Nanobody substitutions at a polar site on a gamma-glutamylcyclotransferase AIG2-like protein

A surface rich in charged side chains and exposed backbone is difficult to bind, because each polar group buried must be compensated for the water it loses. The site examined here, on a gamma-glutamylcyclotransferase AIG2-like domain-containing protein from Bacteroidota, posed this problem across helices, strands and loops that mixed such groups with aromatic and aliphatic patches.

Target sequence: MVHLFSYGTLQKEQVQLETFGRLLEGEKDILTGYTMKMVEITDPEVLRKSNQKYHPILELSGDSSDEVEGMLFEVTEEEILRADEYEVDDYKRIETVFKSGKKGFIYVAK

Starting nanobody (VHH) sequence: EVQLVESGGGVVQPGGSLRLSCAASGFTISSYAMYWYRQAAGIERELIASIFPDGVTNYADSVKGRFTISRDNSENTMYLQMNSLRAEDTGLYYCVKRNRGSLDAPSVDELLHWGQGTLVTVSS

A model of the two together, with the target as the first chain:
Amino acid sequence: MVHLFSYGTLQKEQVQLETFGRLLEGEKDILTGYTMKMVEITDPEVLRKSNQKYHPILELSGDSSDEVEGMLFEVTEEEILRADEYEVDDYKRIETVFKSGKKGFIYVAK
Amino acid sequence: EVQLVESGGGVVQPGGSLRLSCAASGFTISSYAMYWYRQAAGIERELIASIFPDGVTNYADSVKGRFTISRDNSENTMYLQMNSLRAEDTGLYYCVKRNRGSLDAPSVDELLHWGQGTLVTVSS
């Protein structure tokens, strides 16, 4: 089991069922040193895959007082690989340490 | 342009069977998570079946063992085989595509692309 951080729609049970086919177990946590921004996507191939003009991105801010609140969910290693398939190729998964001291994954720009 | 066109709905007696089809265009169905939702009058839409790019399927408990989701990638078409139909299966059935790049987002808007729906009526 590994941890996957969610600041958004993955916290909704319906989205968990759509994404993983099951309800996830998790606890509240805080990602420090990052901010969340919406970025306009102009690459036609990315737009075709996502059908979204604006994508969320987590950016390292350099300021430890910046925080993103969310949930840290337990997922399997197979499930985290499926999660990688949901993202477009412009994003990569990295592991970081949350305010609780737990380790978990986030998606950032390559 | 993404299009999803459902067909195969109709009127059927309890215990009967129907096969729903969803013809997809503008994308390759095997590259996206695909779903069947249904909506009975006065009730929120219910996710009843899923098929993922790797071929894994999931079902709501209400239909498990009676319904089967499948796809034919050469025809770019998804199916829902519905057996042992019951009155409570009556509703509008939607073919739904999950967009990529949206694992986790600020809102649910734009996560899904919906078809128009096909009506299934189970009546004695």

All structures and effects on binding were a prediction model's estimates, presumably reasonable but never measured. Numbering is sequential along each chain rather than by an antibody scheme, and residues belong to the nanobody unless attributed to the target. Each mutant was made from, and compared with, the best design so far.

F52M/A105S/V108I was predicted to bind more weakly than the starting design. Originally, Phe52 in CDR2 lay against target Glu18, Thr19 and Arg82, while in CDR3 the Ala105 backbone hydrogen-bonded to target Thr9 and Val108 touched target Thr9 and Lys12. The mutant could not be placed reliably, so no new contacts were available to explain the loss.

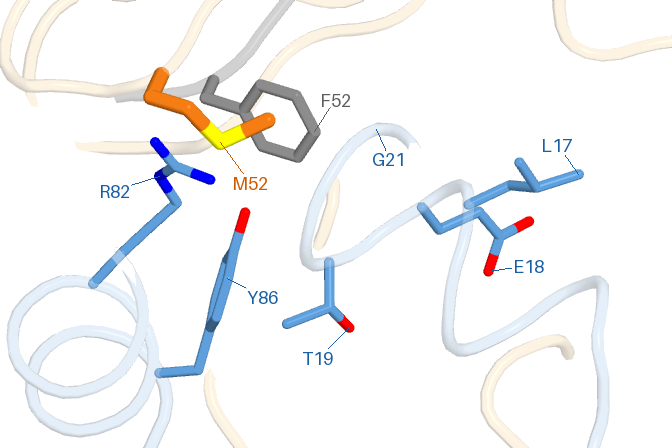
F52M near target Glu18, Thr19 and Arg82, with the old side chain gray, the new one orange and target residues blue. Dashes in these pictures mark polar contacts in a single prediction; some don't hold up in repeat predictions, and the text doesn't count them.

P53I/V108I/E110D scored above the starting design. Pro53 in CDR2 had no consistent partner, whereas Ile53 rested against target Glu85. Ile108 kept target Lys12 and exchanged Thr9 for Val15, and the shorter Asp110 largely withdrew from target Gln52. Added nonpolar contact may have helped, though no substitution was tested alone. All three were carried forward.

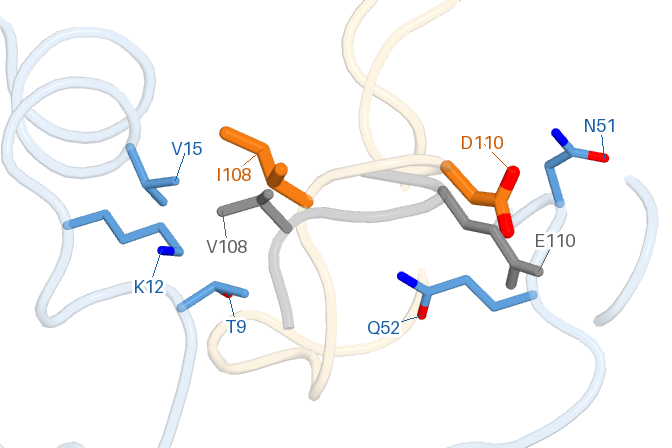
V108I and E110D near target Thr9, Lys12, Val15 and Gln52.

For F52Q/G101E/S107D, predicted binding was weaker. Gln52 formed hydrogen bonds to target Tyr86 and the Glu18 backbone, and position 107 stayed peripheral. In CDR3, Glu101 met target Ile41, His55 and Val88 but lacked the glycine's backbone bonds to target Tyr86 and Val88. Arg100 also lost its backbone pairing with target Lys49 and Ser50, suggesting a costly rearrangement of the loop.

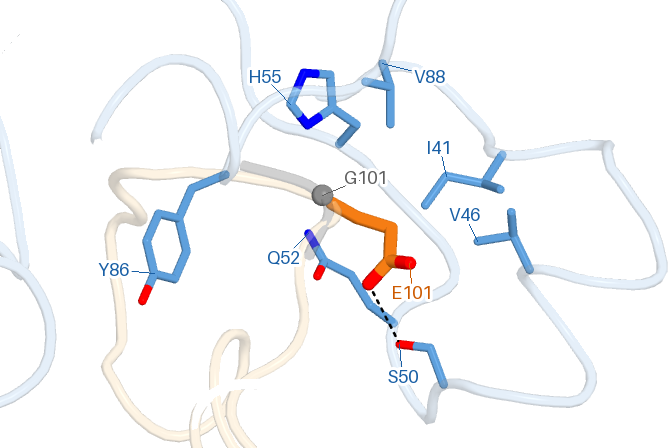
G101E near target Ile41, His55, Tyr86 and Val88.

V56T/G101E scored about level with the best design so far and was not retained. Thr56 in CDR2 hydrogen-bonded to target Arg82, which valine had only grazed. This time Glu101 kept the backbone bond to target Tyr86 and added bonds to target Ser50, Asn51, Gln52 and His55. Lost backbone pairing with target Val88 and Ser50 may have offset these gains.

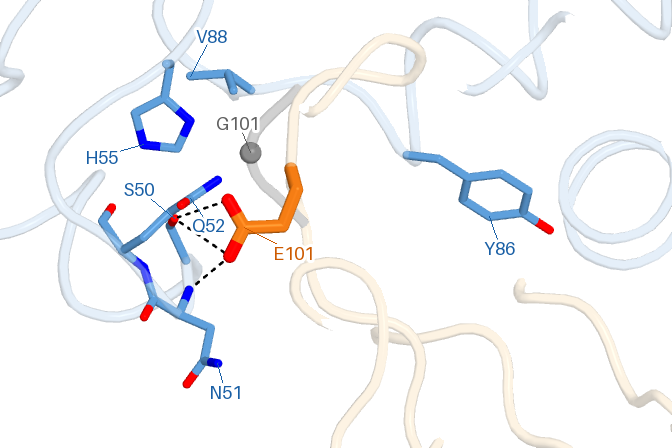
G101E near target Ser50, Asn51, His55 and Tyr86.

N58Y/A105S was predicted to bind more weakly. Tyr58 in CDR2 lay on target Gly21 just as asparagine had, and Ser105 reproduced the alanine's backbone bonds to target Thr9. Leu103 shifted its packing from target Glu87 to Thr19. These small differences did not account for the result.

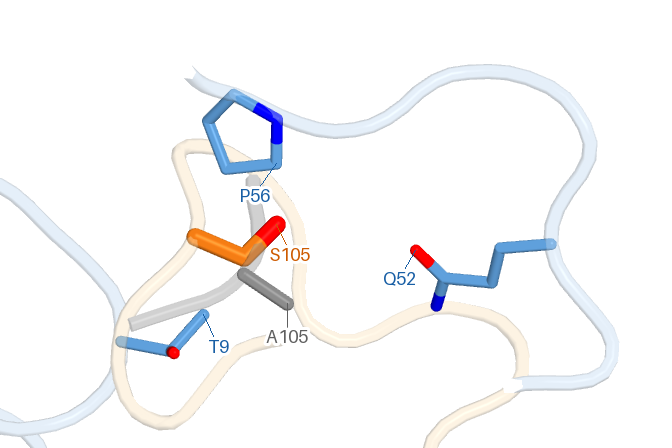
A105S near target Thr9, Gln52 and Pro56.

D104Y/A105H/P106S scored below the best design so far. Asp104 in CDR3 had hydrogen-bonded to target Ser6 and the backbone from Tyr7 to Leu10, an arrangement suited to a compact carboxylate accepting bonds from amide groups. Tyrosine bonded instead to the backbone of target Phe5 and Tyr107. His105 reached target His55, but Ser106 gave up the proline's packing against target Met38 and Pro56. Losing the aspartate's network was a plausible part of the cost.

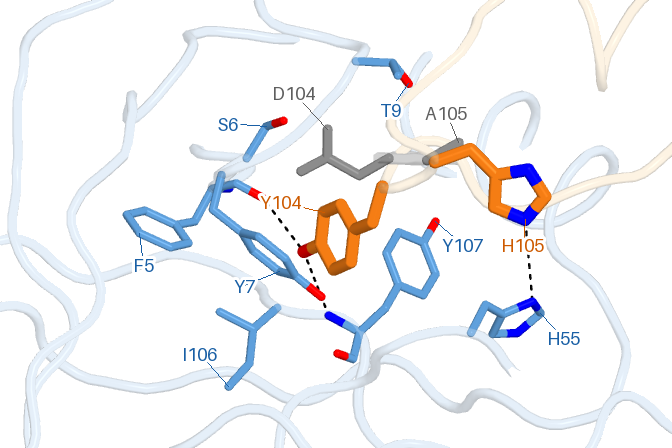
D104Y and A105H near target Phe5, Ser6, Thr9, His55 and Tyr107.

With R100Q/S102H/A105G, predicted binding was weaker. His102 gained hydrogen bonds to target Tyr7 and Glu87, but Gln100 lost the backbone pairing with target Lys49 and Ser50, and Gly105 kept only part of the attachment to target Thr9. The new side-chain bonds apparently did not make up for a less firmly held CDR3 backbone.

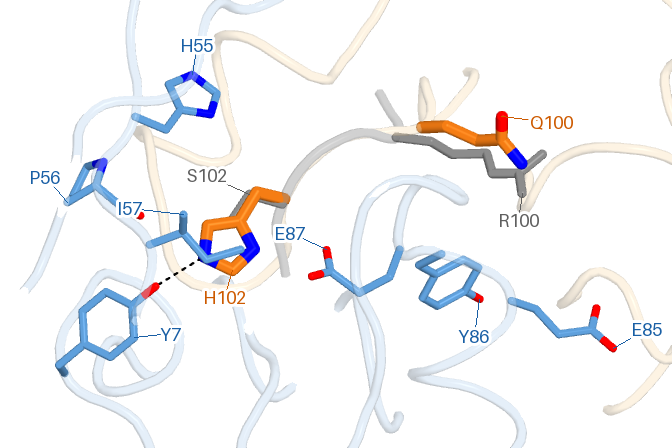
S102H and R100Q near target Tyr7, Glu85, Tyr86 and Glu87.

F52N/I53Y was predicted to bind far more weakly. It replaced the ring lying on target Thr19 and Arg82 with a short amide, and the isoleucine beside target Glu85 with a bulky aromatic group. No dependable binding geometry emerged, leaving the responsible substitution unidentified.

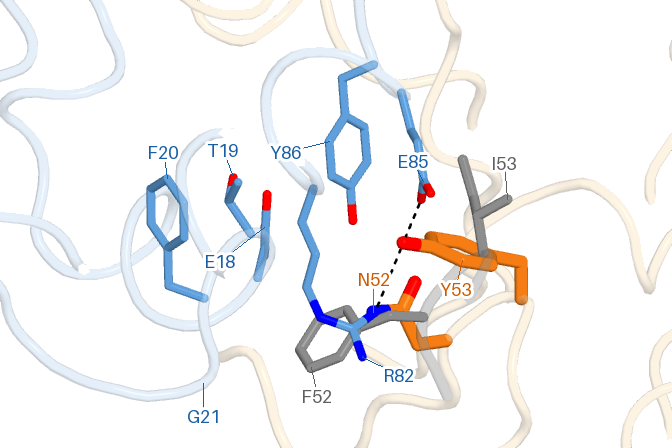
F52N and I53Y near target Thr19, Arg82 and Glu85.

F52N/L103H/A105Q scored far below the best design so far. Leu103 had nestled against target Tyr86 and Glu87, and Ala105 had sat close to target Thr9, so larger polar residues may have fitted poorly. However, the modelled complex was unreliable, and F52N, shared with the preceding mutant, could equally have been the cause.

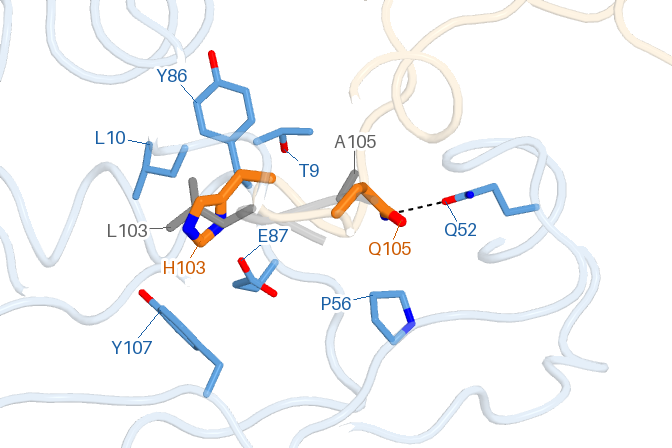
L103H and A105Q near target Thr9, Tyr86 and Glu87.

R100H/D104Y was predicted to bind more weakly. His100 kept the backbone bond to target Lys49 but not to Ser50. Tyr104 touched target Tyr7, Pro56 and Tyr107 without making any of the aspartate's hydrogen bonds, and neighboring Ala105 lost its backbone pairing with target Thr9. As in the earlier D104Y mutant, aromatic packing seemed a poor replacement for the carboxylate.

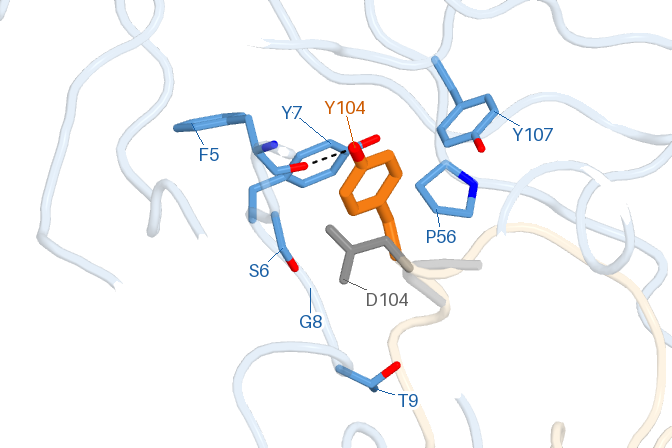
D104Y near target Ser6, Tyr7, Gly8, Thr9 and Tyr107.

For G101Y/P106F/D110Y, predicted binding was weaker. Each new ring found partners on the target: Ile41 and Val46 for Tyr101; Tyr7, Met36 and Pro56 for Phe106; and Ser50 for Tyr110. Yet positions 100 and 101 lost their backbone bonds to target Lys49, Ser50, Tyr86 and Val88, suggesting that the added bulk displaced CDR3.

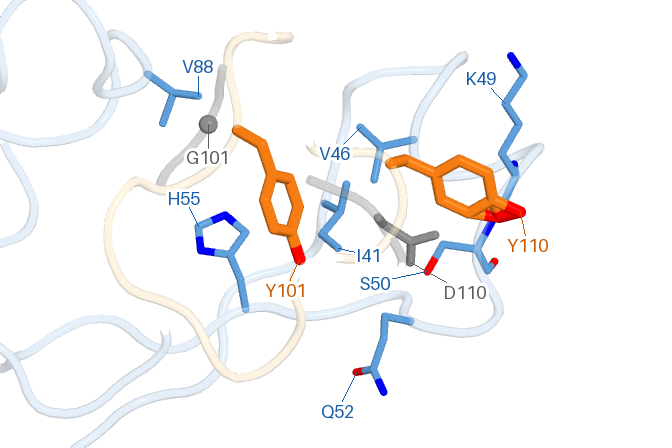
G101Y and D110Y near target Ile41, Val46 and Ser50.

F52Q/N58Y was predicted to bind more tightly and became the best design so far. Gln52 preserved the phenylalanine's contact with target Arg82 while hydrogen-bonding to target Tyr86 and the Glu18 backbone. Tyr58 extended from target Gly21 across Thr19 and Phe20 and bonded to target Arg82. Nearby, Tyr35 switched its hydrogen bond from the target Glu18 backbone to target Tyr86, and nanobody Ser50 took over that backbone contact. Both substitutions had appeared in lower-scoring mutants, so they may have cooperated here, or their earlier companions may have masked a benefit.

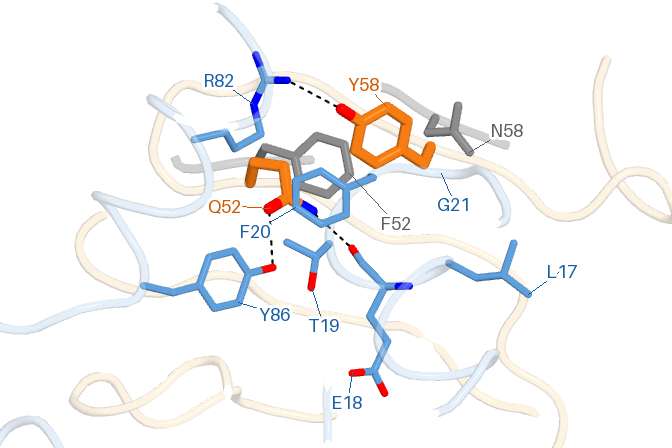
F52Q and N58Y near target Glu18, Thr19, Phe20, Arg82 and Tyr86.

Q52M/D110E scored below this design. Methionine touched target Arg82 and Tyr86 but could not reproduce the amide's hydrogen bonds, and the newly formed bonds from nanobody Tyr35 and Ser50 disappeared too. Glu110 gained a bond to target Ser50, which was apparently insufficient compensation.

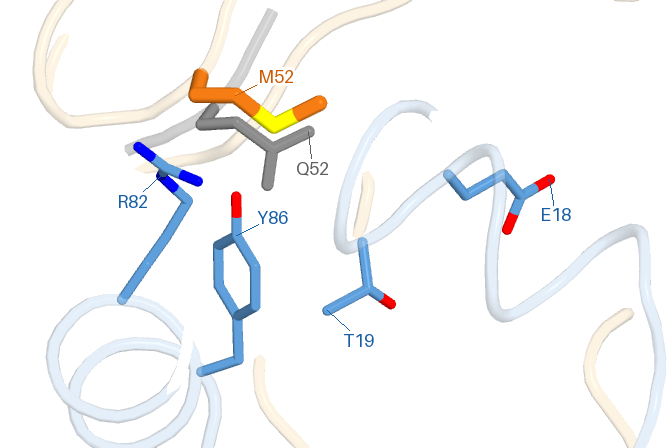
Q52M near target Glu18, Arg82 and Tyr86.

With A33N/V56T/D110L, predicted binding was much weaker. Ala33 in CDR1 had simply touched target Tyr86, whereas Asn33 bonded to it and to the target Glu18 backbone. Nanobody Tyr35 and Ser50 lost their bonds to those same partners, suggesting competition within an already satisfied network. Thr56 had no stable contact and Leu110 engaged target Gln52; either change could also have contributed.

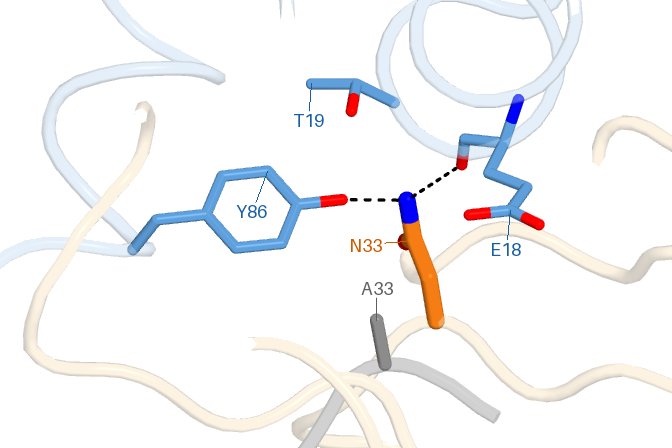
A33N near target Glu18, Thr19 and Tyr86.

For V56T/A105S, predicted binding was stronger, and both substitutions were retained. Threonine, similar in shape to valine, kept the packing against target Arg82 and added a hydrogen bond to it. Ser105 made the same backbone bonds to target Thr9 as alanine. The new bond offered a plausible explanation, but neither substitution was isolated, and neither had produced a net gain in earlier combinations.

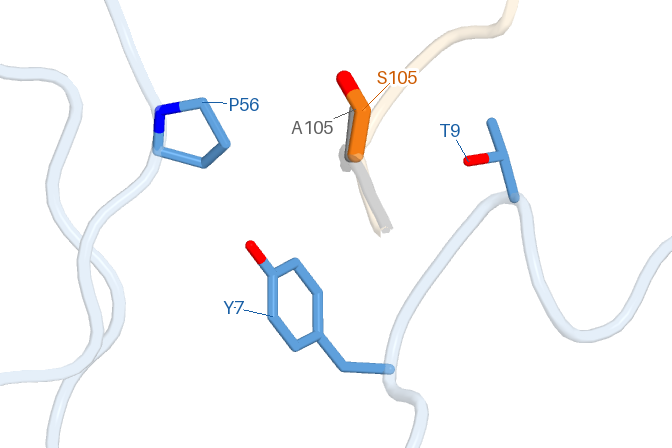
A105S near target Tyr7, Thr9 and Pro56.

S50Y/N99Y scored far below the best design so far. In CDR2, Tyr50 replaced the serine's bond to the target Glu18 backbone with bonds to the backbone of target Thr19 and Gly21. In CDR3, Tyr99 left target Ser50 for Glu45, Val46 and Lys49. Target Arg82 lost both its salt bridge with Asp54 and its bond with Thr56, as though the larger rings had pushed CDR2 out of position.

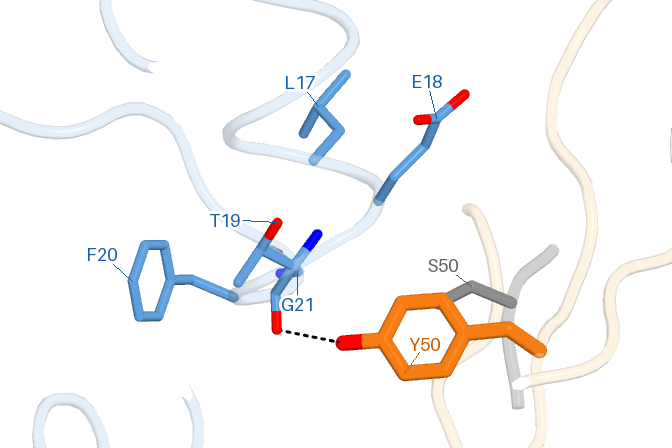
S50Y near target Glu18, Thr19 and Gly21.

Q52Y/I108V was predicted to bind far more weakly. Tyr52 bonded to the backbone of target Leu17 and Gly21 instead of to Glu18 and Tyr86, and the supporting bonds from nanobody Tyr35 and Ser50 were lost. Val108 regained packing against target Thr9 and Lys12, where isoleucine had made only glancing contacts. Disruption around position 52 therefore seemed the likelier cause.

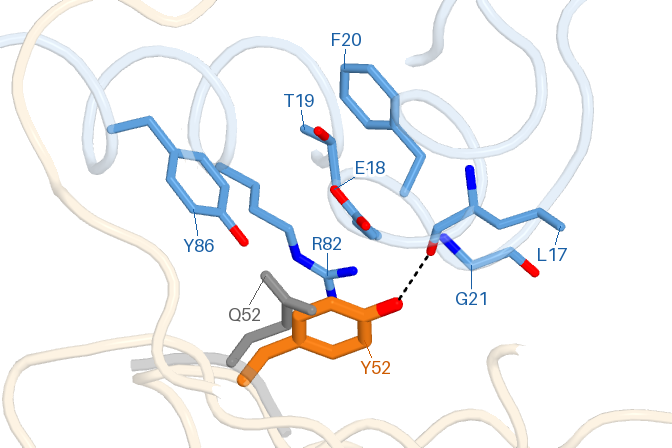
Q52Y near target Leu17, Glu18, Gly21, Arg82 and Tyr86.

The best design overall carried F52Q/P53I/V56T/N58Y/A105S/V108I/E110D. It scored far above the starting design, and its interface was predicted with confidence.

Final nanobody sequence: EVQLVESGGGVVQPGGSLRLSCAASGFTISSYAMYWYRQAAGIERELIASIQIDGTTYYADSVKGRFTISRDNSENTMYLQMNSLRAEDTGLYYCVKRNRGSLDSPSIDDLLHWGQGTLVTVSS

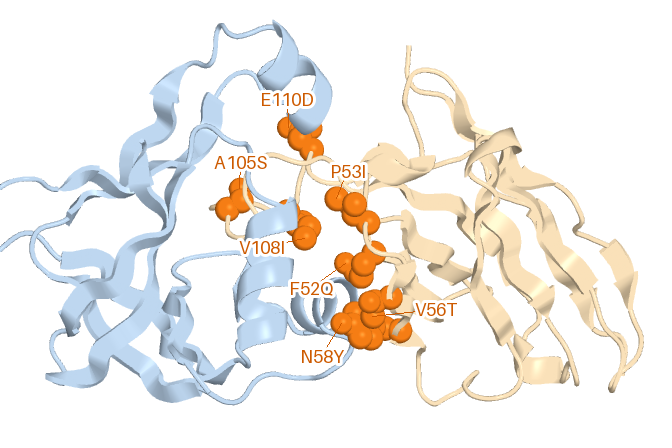
The final complex, with the target pale blue, the nanobody pale orange and side chains that differ from the start shown as orange spheres.

Taken together, the predictions favored a CDR3 held closely against the target backbone. Its apparent anchor was the Asp104 carboxylate at target Ser6 to Leu10, flanked by nonpolar Leu103 against target Leu10, Thr19, Ala83 and Tyr86, a small alanine or serine at 105, and Pro106 against target Tyr7, Met36, Met38 and Pro56. Arg100 and Gly101 supplied further backbone pairing, although glutamate at 101 was tolerated in one combination.

In CDR1 and CDR2, the predictions favored a polar network around target Glu18, Arg82 and Tyr86: glutamine at 52 together with tyrosine at 58, supported by Tyr35, small residues at 33 and 50, and Asp54 and Thr56 facing the arginine. They disfavored mutants with methionine, asparagine or tyrosine at 52, a competing amide at 33, or new aromatic bulk at 50 or along positions 99 to 106. Because substitutions were always made together, these preferences remained inferences, but extra contacts generally failed to improve predicted binding when they displaced the CDR3 backbone bonds or the completed polar network.